A two-helix minibinder against a SEL1-like repeat protein

The starting design is a 66-residue minibinder whose two helices lie against a SEL1-like repeat protein from Alphaproteobacteria. All structures and binding effects here are computed predictions, not laboratory measurements.

Target sequence, possibly one domain of the protein: MLKSIIRNSILSVGLFMTIGSLANASTHDMIPNIDDQKIVDFEYFERKQDRCLEAFSRSEFEVAFAICTPLAKIGFRDAQLVTGLLYAYGEGTDKNLQRAKIWLMEALKNGREDAAQALSEFGMD

Starting design: QEDLLDELDEEIEDQLLEEFLEEYEEIESSGSLSKEEFEEKMDEAFEEYMALVLENRERRRRRAAA

Predicted starting complex, target first:
Amino acid sequence: MLKSIIRNSILSVGLFMTIGSLANASTHDMIPNIDDQKIVDFEYFERKQDRCLEAFSRSEFEVAFAICTPLAKIGFRDAQLVTGLLYAYGEGTDKNLQRAKIWLMEALKNGREDAAQALSEFGMD
Amino acid sequence: QEDLLDELDEEIEDQLLEEFLEEYEEIESSGSLSKEEFEEKMDEAFEEYMALVLENRERRRRRAAA
Repeated sequence: MLKSIIRNSILSVGLFMTIGSLANASTHDMIPNIDDQKIVDFEYFERKQDRCLEAFSRSEFEVAFAICTPLAKIGFRDAQLVTGLLYAYGEGTDKNLQRAKIWLMEALKNGREDAAQALSEFGMD
Repeated sequence: QEDLLDELDEEIEDQLLEEFLEEYEEIESSGSLSKEEFEEKMDEAFEEYMALVLENRERRRRRAAA
């Protein structure tokens, strides 16, 4: 029951904003000023990020964690937000507020303003 | 005990992630790969990483159920 409520909150607020932003935003938001030699890498990882967000939206949290975490390390800010939320709620991985803060702060630094709301809700700011 | 097993699982998954990132760097540094070769090698690396992480998670569930 509590897990269901938490998942619904994540899907209602964070994921809609994330998916909507990605769908409307340019694919260049996450890696500005990439030269042409890196375009192939970006296109590949953007497709993987779509799968990361889809798994998260379907509450397939272990799958979402496995896909989103490498992308977050590479620098994709939507994956950083999802990875941070997964750690904060303990979904798909053990709850770890220290790691959650790291990823949410990184997402915020890279332009995900809604990460600030998550940081505030968990008392991390 | 359980704290040690949880800590070990976390270290395993951290190491799996580092190994994936090292593989990505090796694939990218090859420099001569076609788009198709890059994508094939990256798919293999992702699939291996995901399979190992999900297997570790399943082992944890089996341990918790025992």

The binder's first helix runs past the target's P70, K73 and I74. Its second stretches from the target's V40, Y44 and F45, across A66 and I67, to E62 and the G92–D94 loop. Every edit is to the binder, and each mutant is compared with the parent, the best design so far.

Q: Binder F38 rests against the target's V40, D41 and Y44. What happens to binding if we go with F38->I?

A: It is predicted to get much weaker. The mutant has no reliable modelled placement, so we cannot read new contacts. Branched isoleucine may be a poor substitute for a flat ring here.

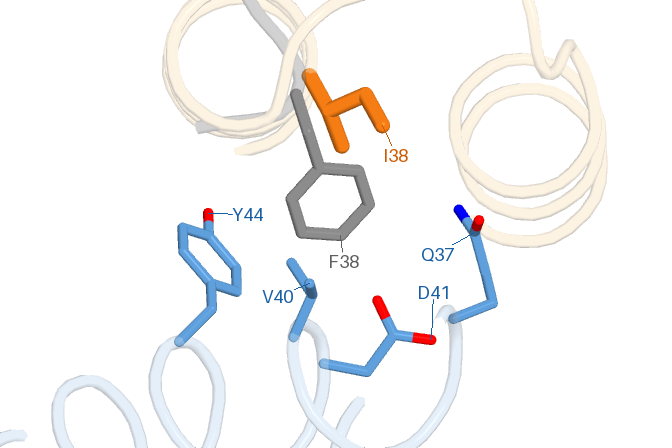
F38->I beside target V40, D41 and Y44, with the old side chain gray, the new one orange and target residues blue. Throughout, dashed lines are the polar contacts of just the one model drawn; the discussion ignores those that don't recur across predictions.

Q: Binder Y49 lies against the target's A66 and P70. Which direction does binding move with Y49->H?

A: Sharply upward, by prediction, and this mutant becomes the parent. H49 touches the same residues, while binder E13 gains contact with the target's F65 and a hydrogen bond to T93. Some salt bridges elsewhere are lost. The smaller ring may let the helices settle more favorably.

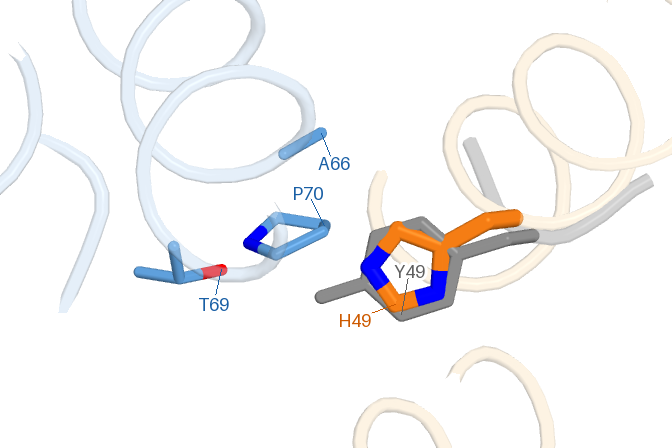
Y49->H with target A66, T69 and P70.

Q: Binder R57 touches the target's E62 and T93 and forms salt bridges with E62 and D94. How would R57->M change the interaction?

A: It likely wouldn't change it, so the parent stays. M57 keeps the contacts without the charge, and binder E13 gains bonds to the target's Y87 and R99. Either the old salt bridges add little or these gains offset them.

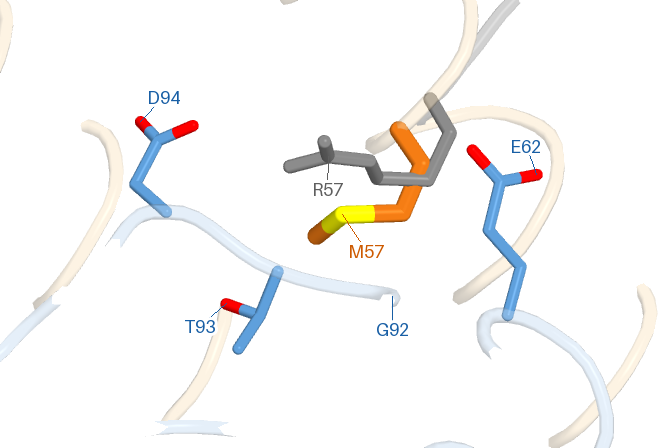
R57->M with target E62, T93 and D94.

Q: Binder F38 now touches the target's D41 and Y44. What happens if we go with F38->Y?

A: Nothing really; predicted binding is roughly unchanged, and we keep F38. Tyrosine hydrogen-bonds to the target's D41 but loses contact with Y44. Set beside isoleucine, this suggests that the aromatic ring is what matters.

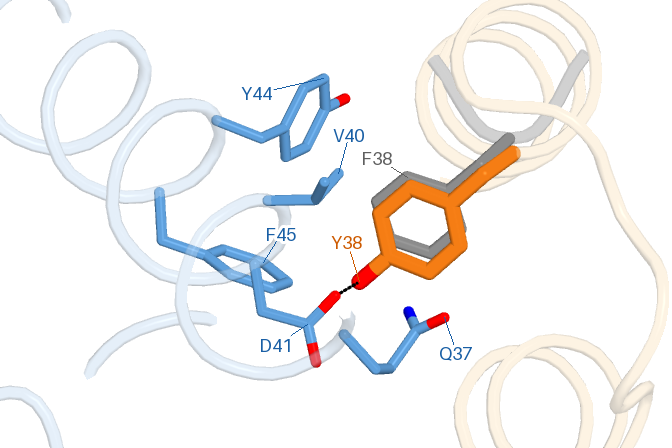
F38->Y with target D41, Y44 and F45.

Q: Binder E10 hydrogen-bonds to the target's N96, and binder R60 pairs with its D94. Which direction does binding move with E10->Q + R60->K?

A: Upward in the prediction, and both edits join the parent. Q10 keeps the bond to the target's N96 and adds one to the D94 backbone, while K60 preserves the salt bridge. A neutral amide may suit this acidic neighborhood better than glutamate, but we cannot divide the credit between the edits.

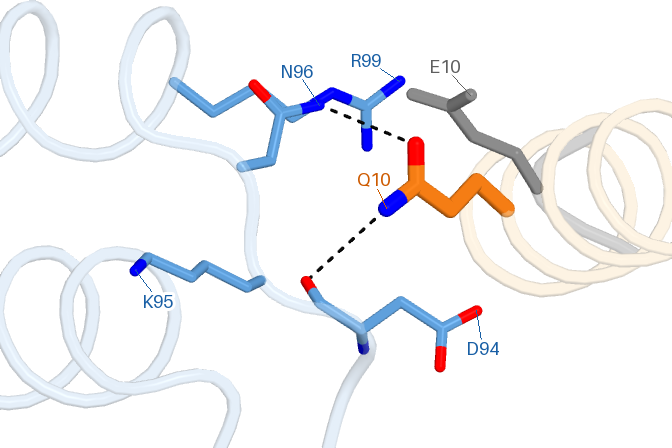
E10->Q with target D94, N96 and R99.

Q: Binder Q10 holds those hydrogen bonds, and binder D14 forms a salt bridge with the target's R99. How would Q10->R + D14->E change the interaction?

A: It would be expected to weaken it, so neither edit stays. E14 keeps the salt bridge, but R10 only grazes the target's N96 and R99. A long positive side chain may be unwelcome near R99, though either edit could be responsible.

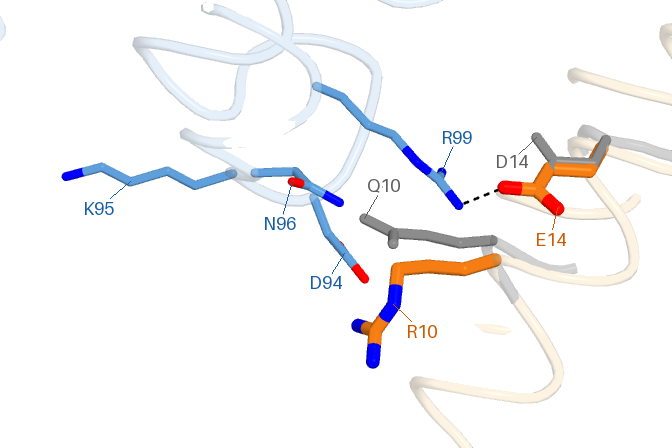
Q10->R + D14->E with target D94, N96 and R99.

Q: Binder L21 leans on the target's K73. What happens to binding with L21->M?

A: The prediction hardly shifts, and L21 remains. Methionine reaches the target's I74 as well as K73. Either hydrophobic side chain seems adequate against the lysine's hydrocarbon stem.

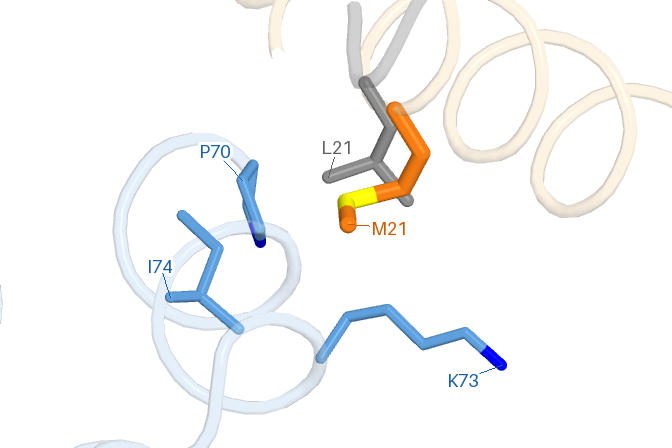
L21->M with target K73 and I74.

Q: Binder M50 covers the target's A66 and I67. Which direction does binding move with M50->E?

A: Nowhere; computed binding stays flat, and the parent stands. E50 touches only the target's A66. Tolerance of a charge suggests that this position is partly exposed to water.

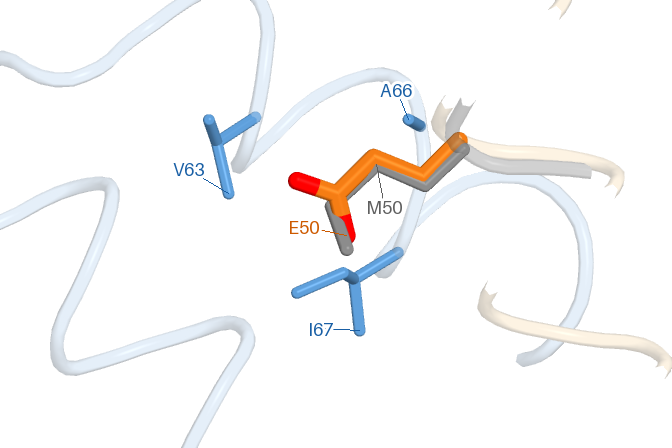
M50->E with target A66 and I67.

Q: Binder E28 sits near the like-charged target D41, and M50 still covers the target's A66 and I67. How would E28->M + M50->E change the interaction?

A: Probably very little, and neither edit is kept. M28 merely brushes the target's D41, while E50 this time reaches both A66 and I67. Since M50->E alone is neutral too, the apparent repulsion at position 28 seems to cost little.

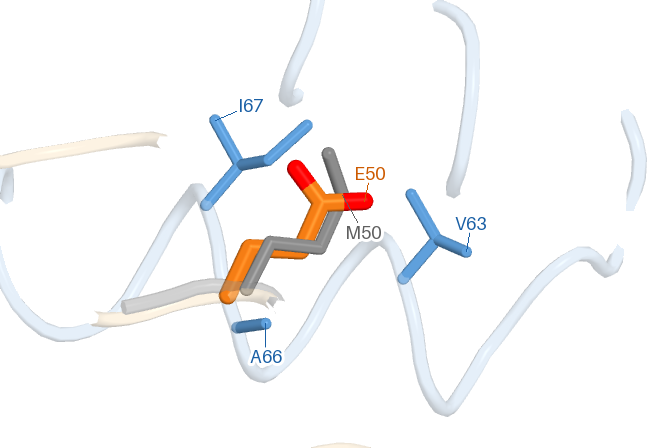
M50->E with target V63, A66 and I67.

Q: Binder L54 sits against the target's E62. What happens if we go with L54->W?

A: Predicted binding gets far weaker, so L54 stays. Tryptophan finds no lasting contact with the target. Binder R57 loses the target's T93, and binder F46 loses F45, suggesting that the bulky ring disturbs how the helix sits.

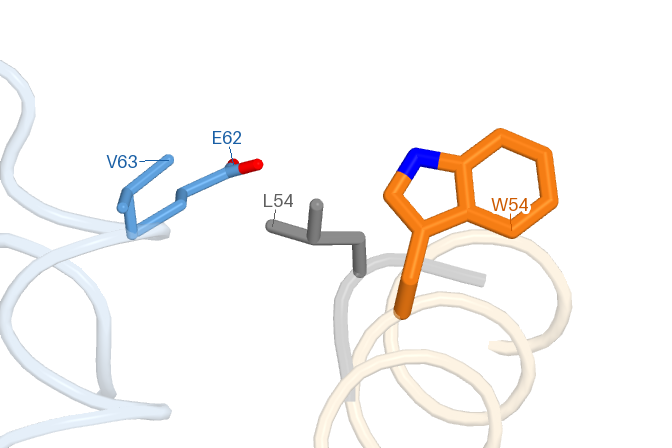
L54->W with target E62 and V63.

Q: Binder V53 touches the target's F65 and A66, next to L54 against target E62. Which direction does binding move with V53->W + L54->Y?

A: Steeply downward in the model, and the parent is retained. W53 keeps valine's partners, but Y54 trades the target's E62 for A66, and contacts along the first helix rearrange. Crowding is plausible, though this pair alone cannot tell us which ring causes it.

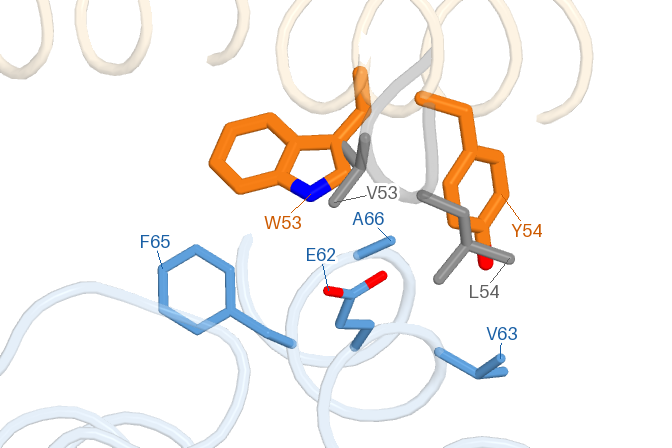
V53->W + L54->Y with target E62, F65 and A66.

Q: Binder D6 lies near the like-charged target D94, and binder R57 meets the target's E62, T93 and D94. How would D6->K + R57->L change the interaction?

A: It is predicted to stay much the same, so we keep neither. K6 finds no stable partner, and L57 touches the target's E62 and G92. Binder Q10 loses its hydrogen bonds while binder E13 again reaches the target's Y87 and R99. As with methionine, position 57 appears to manage without a charge.

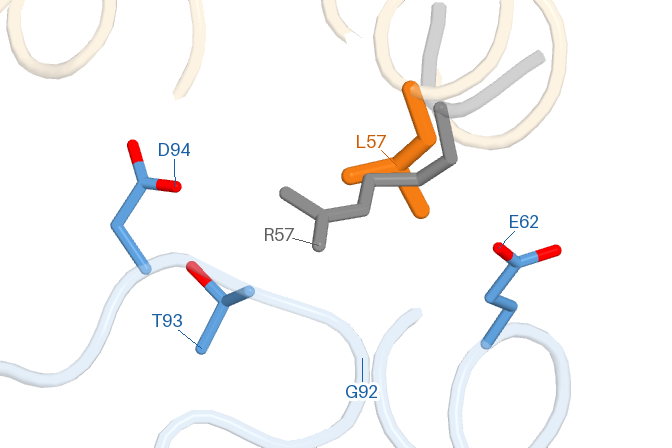
R57->L with target E62, G92 and T93.

Q: The parent still has L54 against the target's E62. What happens with L54->Y alone?

A: Binding is predicted to get much weaker, and leucine stays. Y54 again moves to the target's A66, and binder L17 shifts from target K73 to T69. This edit is enough for a large loss without V53->W. Together with the tryptophan result, it suggests too little room for a large ring at 54.

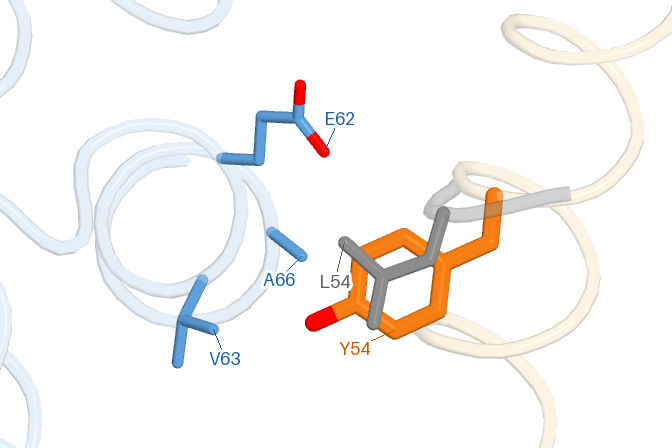
L54->Y with target E62, V63 and A66.

Q: Binder Q10 hydrogen-bonds to the target's N96 and D94 backbone. Which direction does binding move with Q10->S?

A: Neither way, by prediction, and Q10 remains. Serine bonds to the target's R99 instead. Glutamine's particular bonds therefore look replaceable, at least by those of another neutral polar residue.

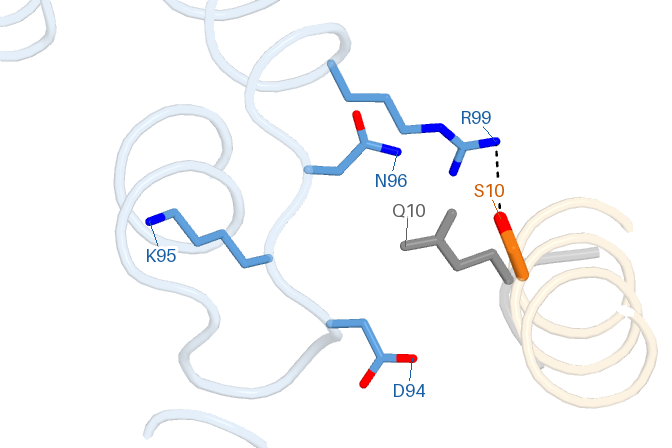
Q10->S with target D94, N96 and R99.

Q: Binder H49 rests on the target's P70. How would H49->F change the interaction?

A: It would be expected to weaken it greatly, so histidine stays. F49 touches the target's A66 as well as P70, while binder R57 loses its salt bridge to target E62. These contacts hardly explain so large a drop. Still, both tyrosine and phenylalanine trail histidine, suggesting a preference for its smaller, polar ring.

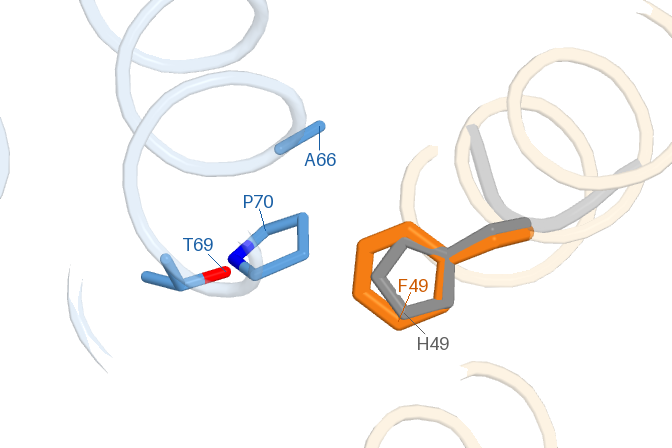
H49->F with target A66, T69 and P70, the old binder laid onto the new pose.

Q: Binder Y24 lies against the target's F45 and I74. What happens if we go with Y24->F?

A: Predicted binding is about the same, and the parent stands. F24 keeps the same hydrophobic partners, so the ring probably does the work and the hydroxyl adds little.

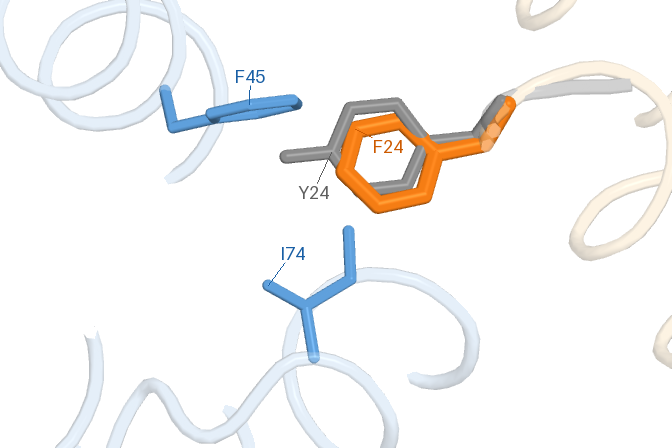
Y24->F with target F45 and I74, the old binder laid onto the new pose.

Q: Binder D6 still sits close to the target's acidic D94. Which direction does binding move with D6->L?

A: It stays level in the prediction, and D6 is kept. Leucine touches the target's D94, but binder Q10 loses its hydrogen bonds, as it does in the mutant carrying K6. Any relief from repulsion may be offset by that loss.

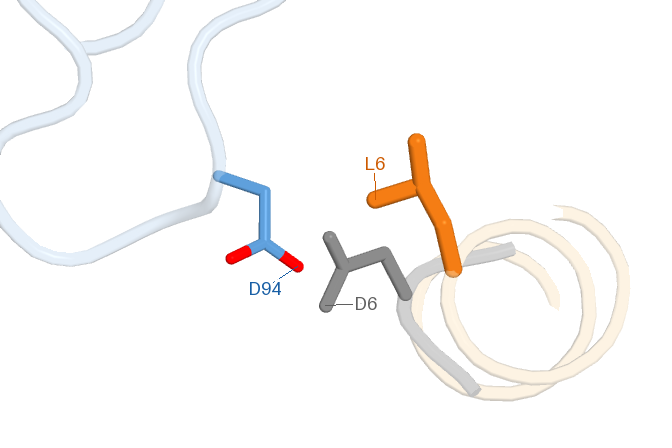
D6->L with target D94.

The best design overall carries E10->Q + Y49->H + R60->K. It is predicted to bind far better than the start, with a confidently modelled interface.

Final design: QEDLLDELDQEIEDQLLEEFLEEYEEIESSGSLSKEEFEEKMDEAFEEHMALVLENRERKRRRAAA

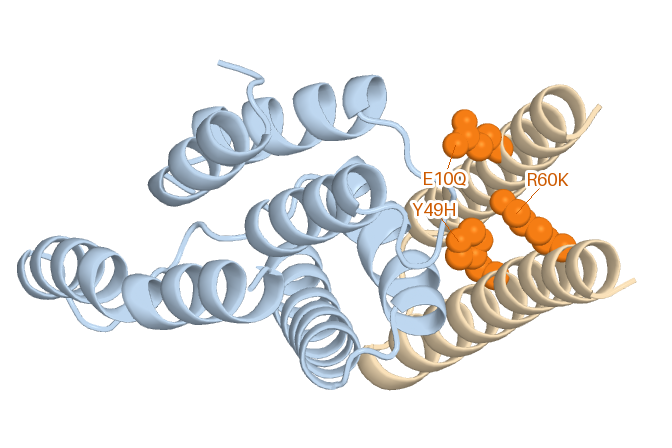
The whole final complex, with the target pale blue, the binder pale orange and side chains that differ from the start as orange spheres.

So what does this target want? The predictions are most sensitive at binder positions 38, 49 and 54. They favor an aromatic ring at 38, by the target's D41 and Y44; histidine at 49, over the target's P70; and leucine at 54, against the target's E62. They disfavor isoleucine at 38, phenylalanine or tyrosine at 49, and bulky rings at 54.

Binder L17, F20, M42 and F46 cover the target's Y44, F45 and P70 region, though their importance is untested. Beside them, the predictions accept either leucine or methionine at 21 and either tyrosine or phenylalanine at 24. Near the target's D94–N96 loop, they favor glutamine or serine at 10 with lysine at 60, and disfavor arginine at 10 combined with glutamate at 14. Positions 6, 28, 50 and 57 tolerate the charge changes tried, and removing a nearby like charge at 6 or 28 brings no predicted gain.